# Mutations in a nanobody modelled against acylphosphatase

Target, acylphosphatase: MSEQTEDRRRAHVFVTGRVQGVFFRATTRDRAEAVGVDGWVRNLEDGRVEAVFEGTDEQVTEMVEFCHEGSPAASVEAVEVEREPPEGLSGFDVRR

Starting nanobody (both chains are numbered sequentially): EVQLVESGGGLVQAGGSLRLSCVASGISLSSGYTAWYRQPPGNERDWVATIIDDWTMYADSVKGRFTVSRDNAKNTLYLQMNSLEPEDTATYYCWDMKNGIWGQGTLVTVSS

A model of the two together, with the target as the first chain:
């Protein structure tokens, strides 16, 4: 079946709350590797976490839903999400 | 003059249904990210559901029971809540990402 690539999606995400210093980035990478999503995650100087997820609609949805929970020690207050055209990312990186 | 107003909350028995509405004024919901959050008594605000154009997402605790939708002609966001449980008791808020605003909330109480 060649239809799986028709729904490749990209989500650009900003996570607000107590989300730095709580293993958020590492937990995100581990989940992304398990789900099979491509992208990256980083801490912003303003205290937010920024991430990009590329994959199937289901993979991206799962990662955005994860961002609302975050890591066990995190307290997520809000998740901002923008849909963007895919860039063809490969692999998942922790940046900065 | 930009505001979001939730309505439709009330007291309902477990297993029942409610439909919440969030009417926007001063902004259009048709081109943006809108979401439902809820705050259980004495707890932090939790995410419930998000709609972005045709893309919908749900917290695990409400999947299969809640449906988010939007009526662009009425500039209104809806949350259809079925099979309600006591754990769904909370004040429900709508949120518009573009303008960073919250509604005032509508209380849902689910009795056992």
């Amino acid at each position: 079946m060649s239809e799986q690539t028709e729904d490749r999606r990209r989500a650009h995400v900003f996570v607000t709350g107590r989300v730095q210093g709580v293993f958020f980035r590492a937990t995100t990478r581990d989940r992304a590797e398990a789900v099979g999503v491509d992208g990256w995650v980083r801490n912003l100087e303003d205290g937010r976490v920024e991430a990009v997820f590329e994959g199937t609609d289901e993979q991206v949805t799962e990662m955005v839903e994860f961002c609302h929970e975050g890591s066990p020690a995190a307290s997520v207050e809000a998740v901002e999400v923008e849909r963007e055209p895919p860039e063809g990312l490969s692999g998942f990186d922790v940046r900065r | 003059e930009v505001q979001l107003v939730e309505s439709g909350g009330g007291l309902v028995q477990a297993g029942g249904s409610l439909r919440l509405s969030c009417v926007a004024s001063g902004i259009s919901l048709s081109s943006g990210y809108t979401a439902w959050y809820r705050q259980p008594p004495g707890n932090e605000r939790d995410w419930v559901a998000t709609i972005i154009d045709d893309w919908t997402m749900y917290a695990d605790s409400v999947k299969g029971r809640f449906t988010v939708s939007r009526d662009n002609a009425k500039n209104t966001l809806y949350l259809q809540m079925n099979s309600l449980e006591p754990e769904d008791t909370a004040t429900y808020y709508c949120w518009d990402m573009k303008n960073g605003i919250w509604g005032q909330g509508t209380l849902v109480t689910v009795s056992s």

All structures and outcomes here are computed predictions, and none rests on a binding measurement.

## 1. M57Y and Y58K

Changing M to Y at position 57 and Y to K at position 58, both in CDR2, is predicted to be severely damaging. In the starting design, M57 rests against the target's helix residues V64 and E65, and the backbone of Y58 hydrogen-bonds to E65. The variant cannot be placed reliably on the target, and neither mutation can be blamed individually.

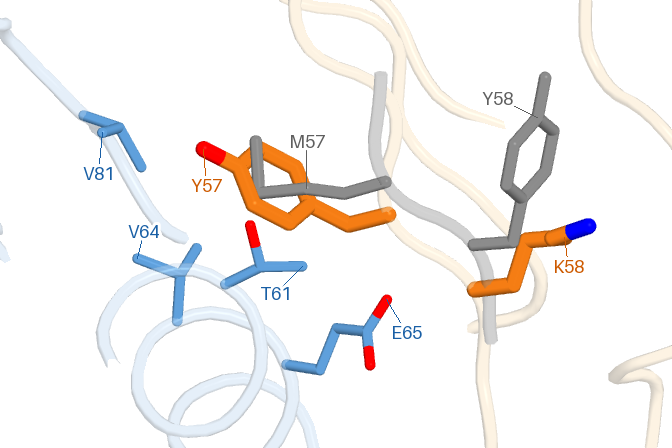
M57Y and Y58K near target T61, V64, E65 and V81, with old side chains gray, new ones orange and target residues blue. Throughout, dashed lines are the polar contacts of just the one model drawn; the text follows the consensus of the predictions, so the two can differ.

## 2. I52P

The mutation of I to P at position 52 in CDR2 scores far below the running best, still the starting design. I52 lies against V81 on a target strand, and with proline the binding mode becomes uncertain. Proline may both shorten this hydrophobic contact and distort the backbone.

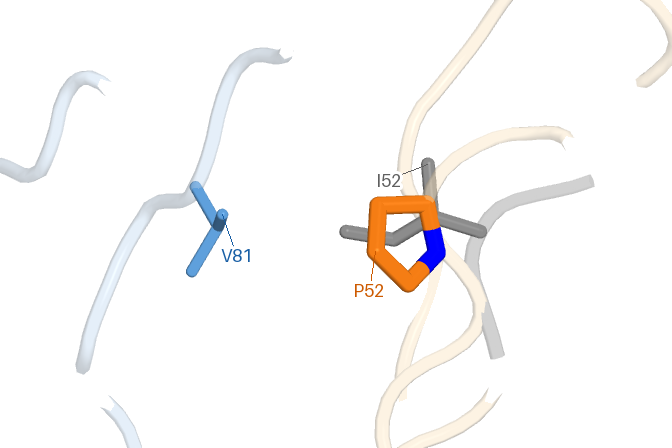
I52P beside target V81.

## 3. W55F and Y58N

Together, W to F at position 55 and Y to N at position 58 are predicted to impair binding greatly. The binder's W55 bridges helix and strands, touching target A11, V60, T61, V64, V81 and R83 and hydrogen-bonding to T61. Phenylalanine is smaller and lacks the indole NH, which could matter, but no dependable complex emerges and the change at 58 may also contribute.

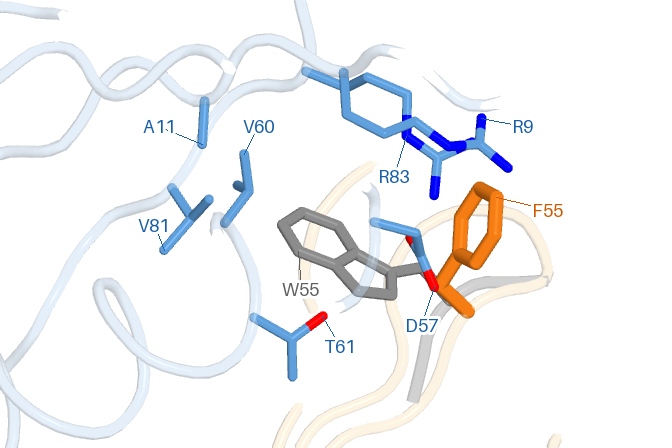
W55F, laid onto the earlier design's pose, with target R9, A11, D57, V60, T61, V81 and R83.

## 4. I52Y

Replacing I with Y at position 52 is predicted to weaken binding sharply. The model no longer settles on an arrangement in which to assess the contact with target V81. Taken with the proline result, this suggests that the site prefers isoleucine's size and branched shape.

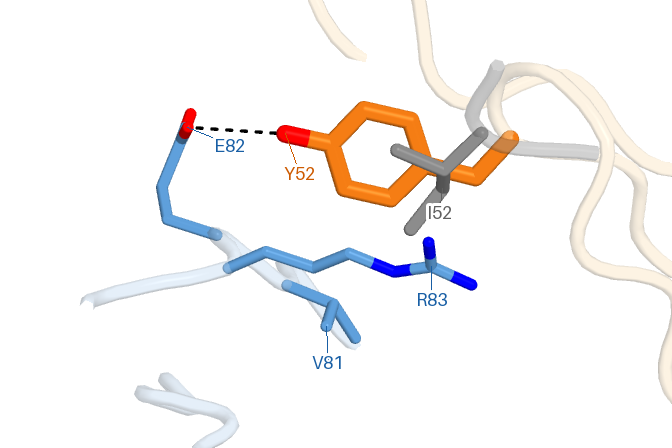
I52Y with target V81, E82 and R83.

## 5. D54S and Y58T

The variant with D to S at position 54 and Y to T at position 58 scores below the running best. Serine cannot reproduce the salt bridge from CDR2's D54 to target R83, while threonine removes the ring from a residue whose backbone meets target E65. The docking is unreliable, so the cause stays open.

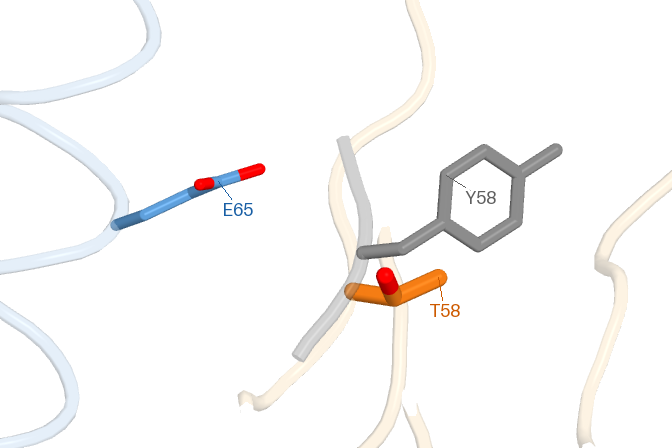
Y58T beside target E65.

## 6. T50I

A change of T to I at position 50 in CDR2 is predicted to be highly damaging. T50 only grazes target H68, and the variant has no well-defined placement. So marginal a contact does not explain the loss. The starting design remains the running best.

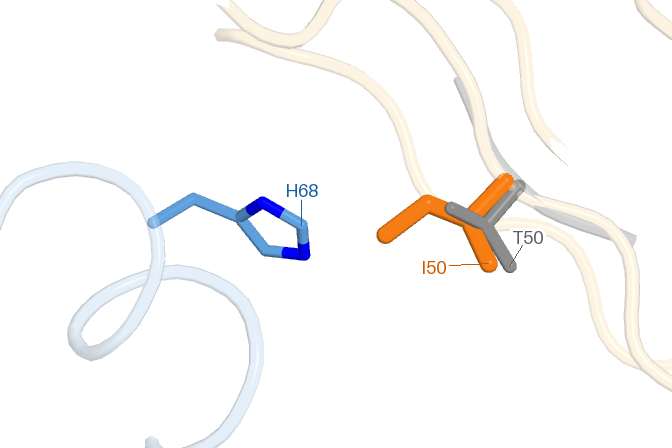
T50I near target H68.

## 7. Y33T

The mutation of Y to T at position 33 in CDR1 is predicted to be advantageous and is carried forward. Y33 leans on target V81 and hydrogen-bonds to the backbone of V79, whereas T33 bonds to the backbone of V81. The binder's M97 also gains contact with V81, although its W47 loses a hydrogen bond to target H68. Removing the ring may let the binder settle more snugly against this strand.

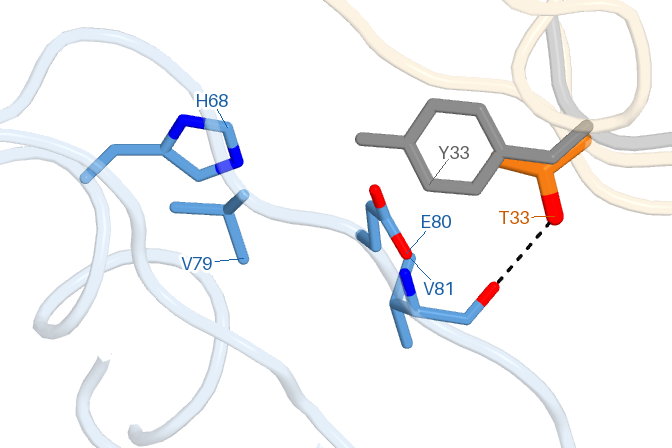
Y33T with target H68, V79, E80 and V81.

## 8. D54P

Changing D to P at position 54 is predicted to improve binding, and the running best now carries T33 and P54. In the preceding design D54 hardly reaches target R83, but proline rests against it. Nearby, the binder's D53 gains a backbone hydrogen bond to R83 and I52 reaches target E82. W55 picks up target R9 while giving up V81 and its hydrogen bond to T61. Proline plausibly holds CDR2 in a shape that follows the strand.

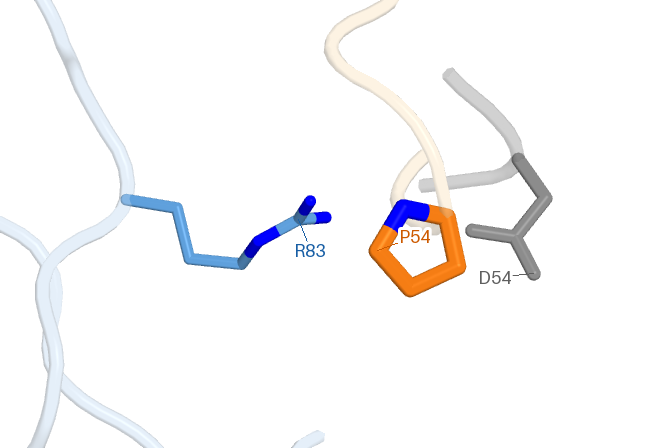
D54P beside target R83.

## 9. P54Q

With P to Q at position 54, the design scores far below the running best. Glutamine makes no lasting contact with the target, and the interactions that arrived with proline disappear: binder D53 with R83, I52 with E82 and W55 with R9. W55 returns to target V64, V81 and the T61 hydrogen bond, evidently without compensating. This supports a role for proline in shaping the loop.

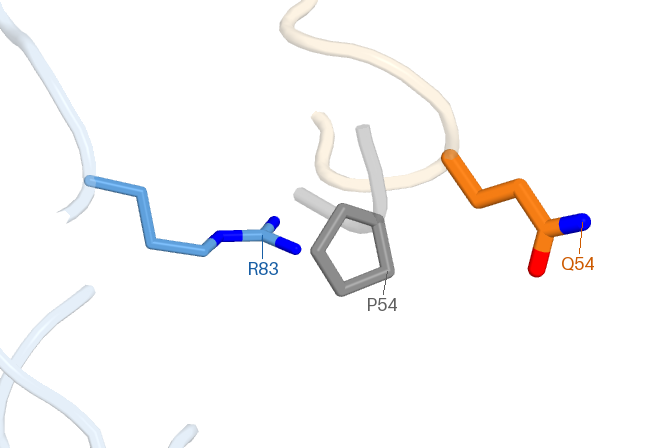
P54Q near target R83.

## 10. W95I

Substituting W to I at position 95 in CDR3 is predicted to be tolerated, scoring about level with the running best, and is not kept. W95 lies against target E80, while isoleucine has no persistent partner. The binder's M97 loses target V81 and E82, and I52 gains R83. The tryptophan therefore appears dispensable in this background.

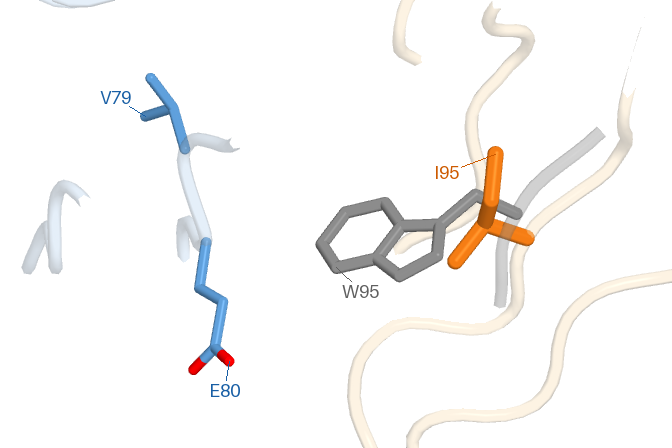
W95I with target V79 and E80.

## 11. W95F

The mutation of W to F at position 95 is predicted to weaken binding. Phenylalanine also fails to hold target E80, the binder's M97 loses E82, and I52 again gains R83. These contacts do not explain why it fares worse than isoleucine, but keeping an aromatic ring is not sufficient.

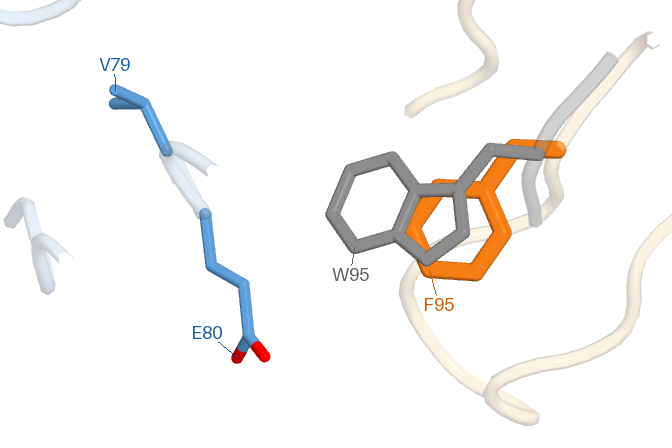
W95F with target V79 and E80.

## 12. T33F and Y58R

Combining T to F at position 33 with Y to R at position 58 is predicted to be strongly damaging. F33 touches target V81 but cannot make threonine's hydrogen bond to its backbone, and the binder's W55 loses target T61. R58 keeps the backbone bond to target E65. Renewed bulk at 33 is a plausible cause, though the arginine cannot be excluded.

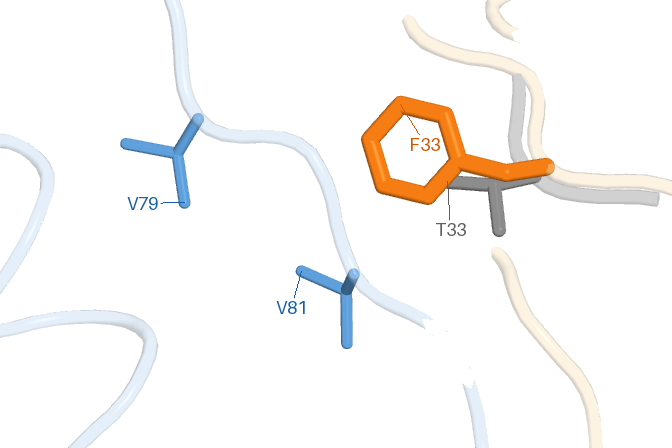
T33F with target V79 and V81.

## 13. M97T

A change of M to T at position 97 in CDR3 is predicted to impair binding substantially. Methionine stretches along target E80, V81 and E82, whereas threonine reaches only E80, which the binder's W95 now loses. Binder I52 gains target R83 and D60 moves away from the like charge of target E69, but neither offsets the loss. A long, flexible side chain seems to suit this strand.

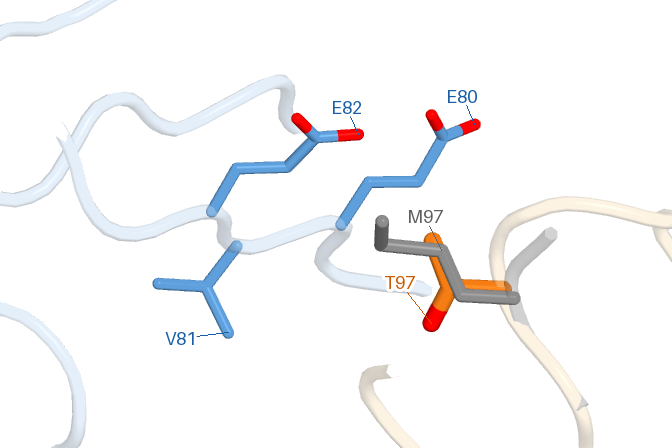
M97T along target E80, V81 and E82.

## 14. P54D and Y58H

The pairing of P to D at position 54 and Y to H at position 58 scores well below the running best. D54 forms a salt bridge with target R83, and H58 retains the backbone bond to E65. However, binder D53 loses its backbone bond to R83, W55 loses target D57, and the binder's D60 sits close to the similarly charged E65. The result fits the earlier preference for proline over aspartate, although histidine may share the cost.

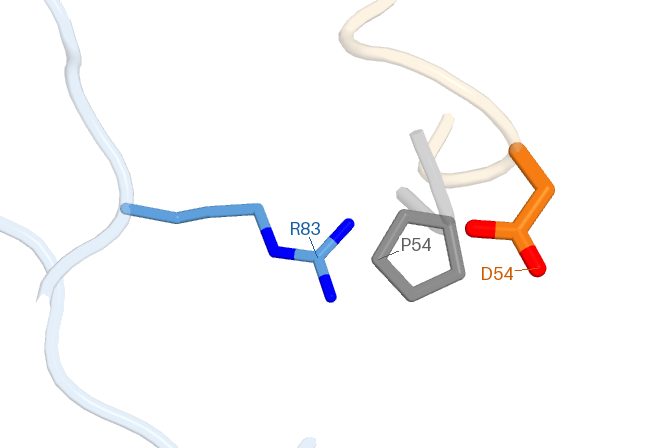
P54D beside target R83.

## 15. M57E

Mutating M to E at position 57 is predicted to weaken binding severely. M57 covers target T61, V64 and E65, and the variant has no trustworthy bound arrangement. Glutamate would put a negative charge against a valine and next to acidic E65, a likely mismatch on both grounds.

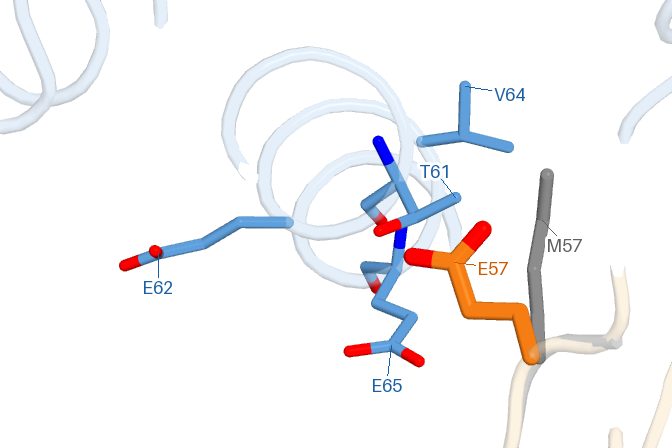
M57E, laid onto the earlier design's pose, with target T61, E62, V64 and E65.

## 16. T33G and D53Q

Together, T to G at position 33 and D to Q at position 53 are predicted to strengthen binding greatly, and both are kept. G33 gives up the hydrogen bond to target V81 and only brushes it, while Q53 preserves the backbone bond to R83. The binder's W95 spreads onto target A78 and V79, and M97 loses E82. Glycine may make room for closer approach, and glutamine removes a negative charge facing an acidic target, but their contributions cannot be separated.

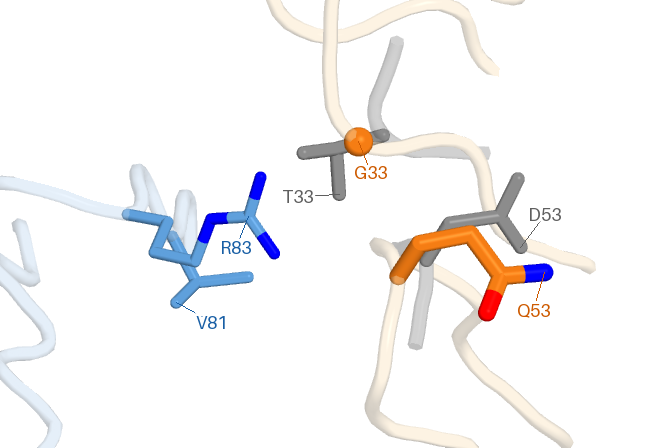
D53Q and T33G with target V81 and R83.

## What the target wants from a binder

The overall best design carries Y33G, D53Q and D54P. It scores far above the start, and its interface is predicted with confidence.

Final sequence: EVQLVESGGGLVQAGGSLRLSCVASGISLSSGGTAWYRQPPGNERDWVATIIQPWTMYADSVKGRFTVSRDNAKNTLYLQMNSLEPEDTATYYCWDMKNGIWGQGTLVTVSS

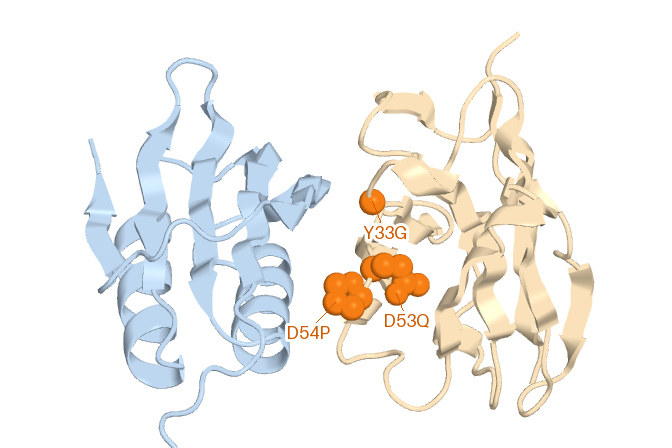
The final complex, with the target pale blue, the binder pale orange and side chains that differ from the start as orange spheres.

The predictions favor a binder that follows the target strand from A78 to R83 while covering the adjacent helix. Along the strand, the preferred binder residues are a small one at 33, branched I52, rigid P54 and long M97. Q53 bonds through its backbone to target R83, and Y37 bonds to the backbone of target V79. W95 covers target A78 to E80, though isoleucine was tolerated in an earlier background.

Toward the helix, the large W55 spans target R9, A11, D57, V60, T61 and R83, while nonpolar M57 covers T61, V64 and E65. The binder's W47, Y58 backbone and positively charged K63 also meet target E65.

The predictions argue against an aromatic ring at 33, proline or tyrosine at 52, isoleucine at 50, an acid at 57, phenylalanine at 95 and shortening 97. At 54, they favor loop shape over a salt bridge. Every variant replacing Y58 scores lower, but each carries another mutation, so keeping this tyrosine is a precaution rather than an established need.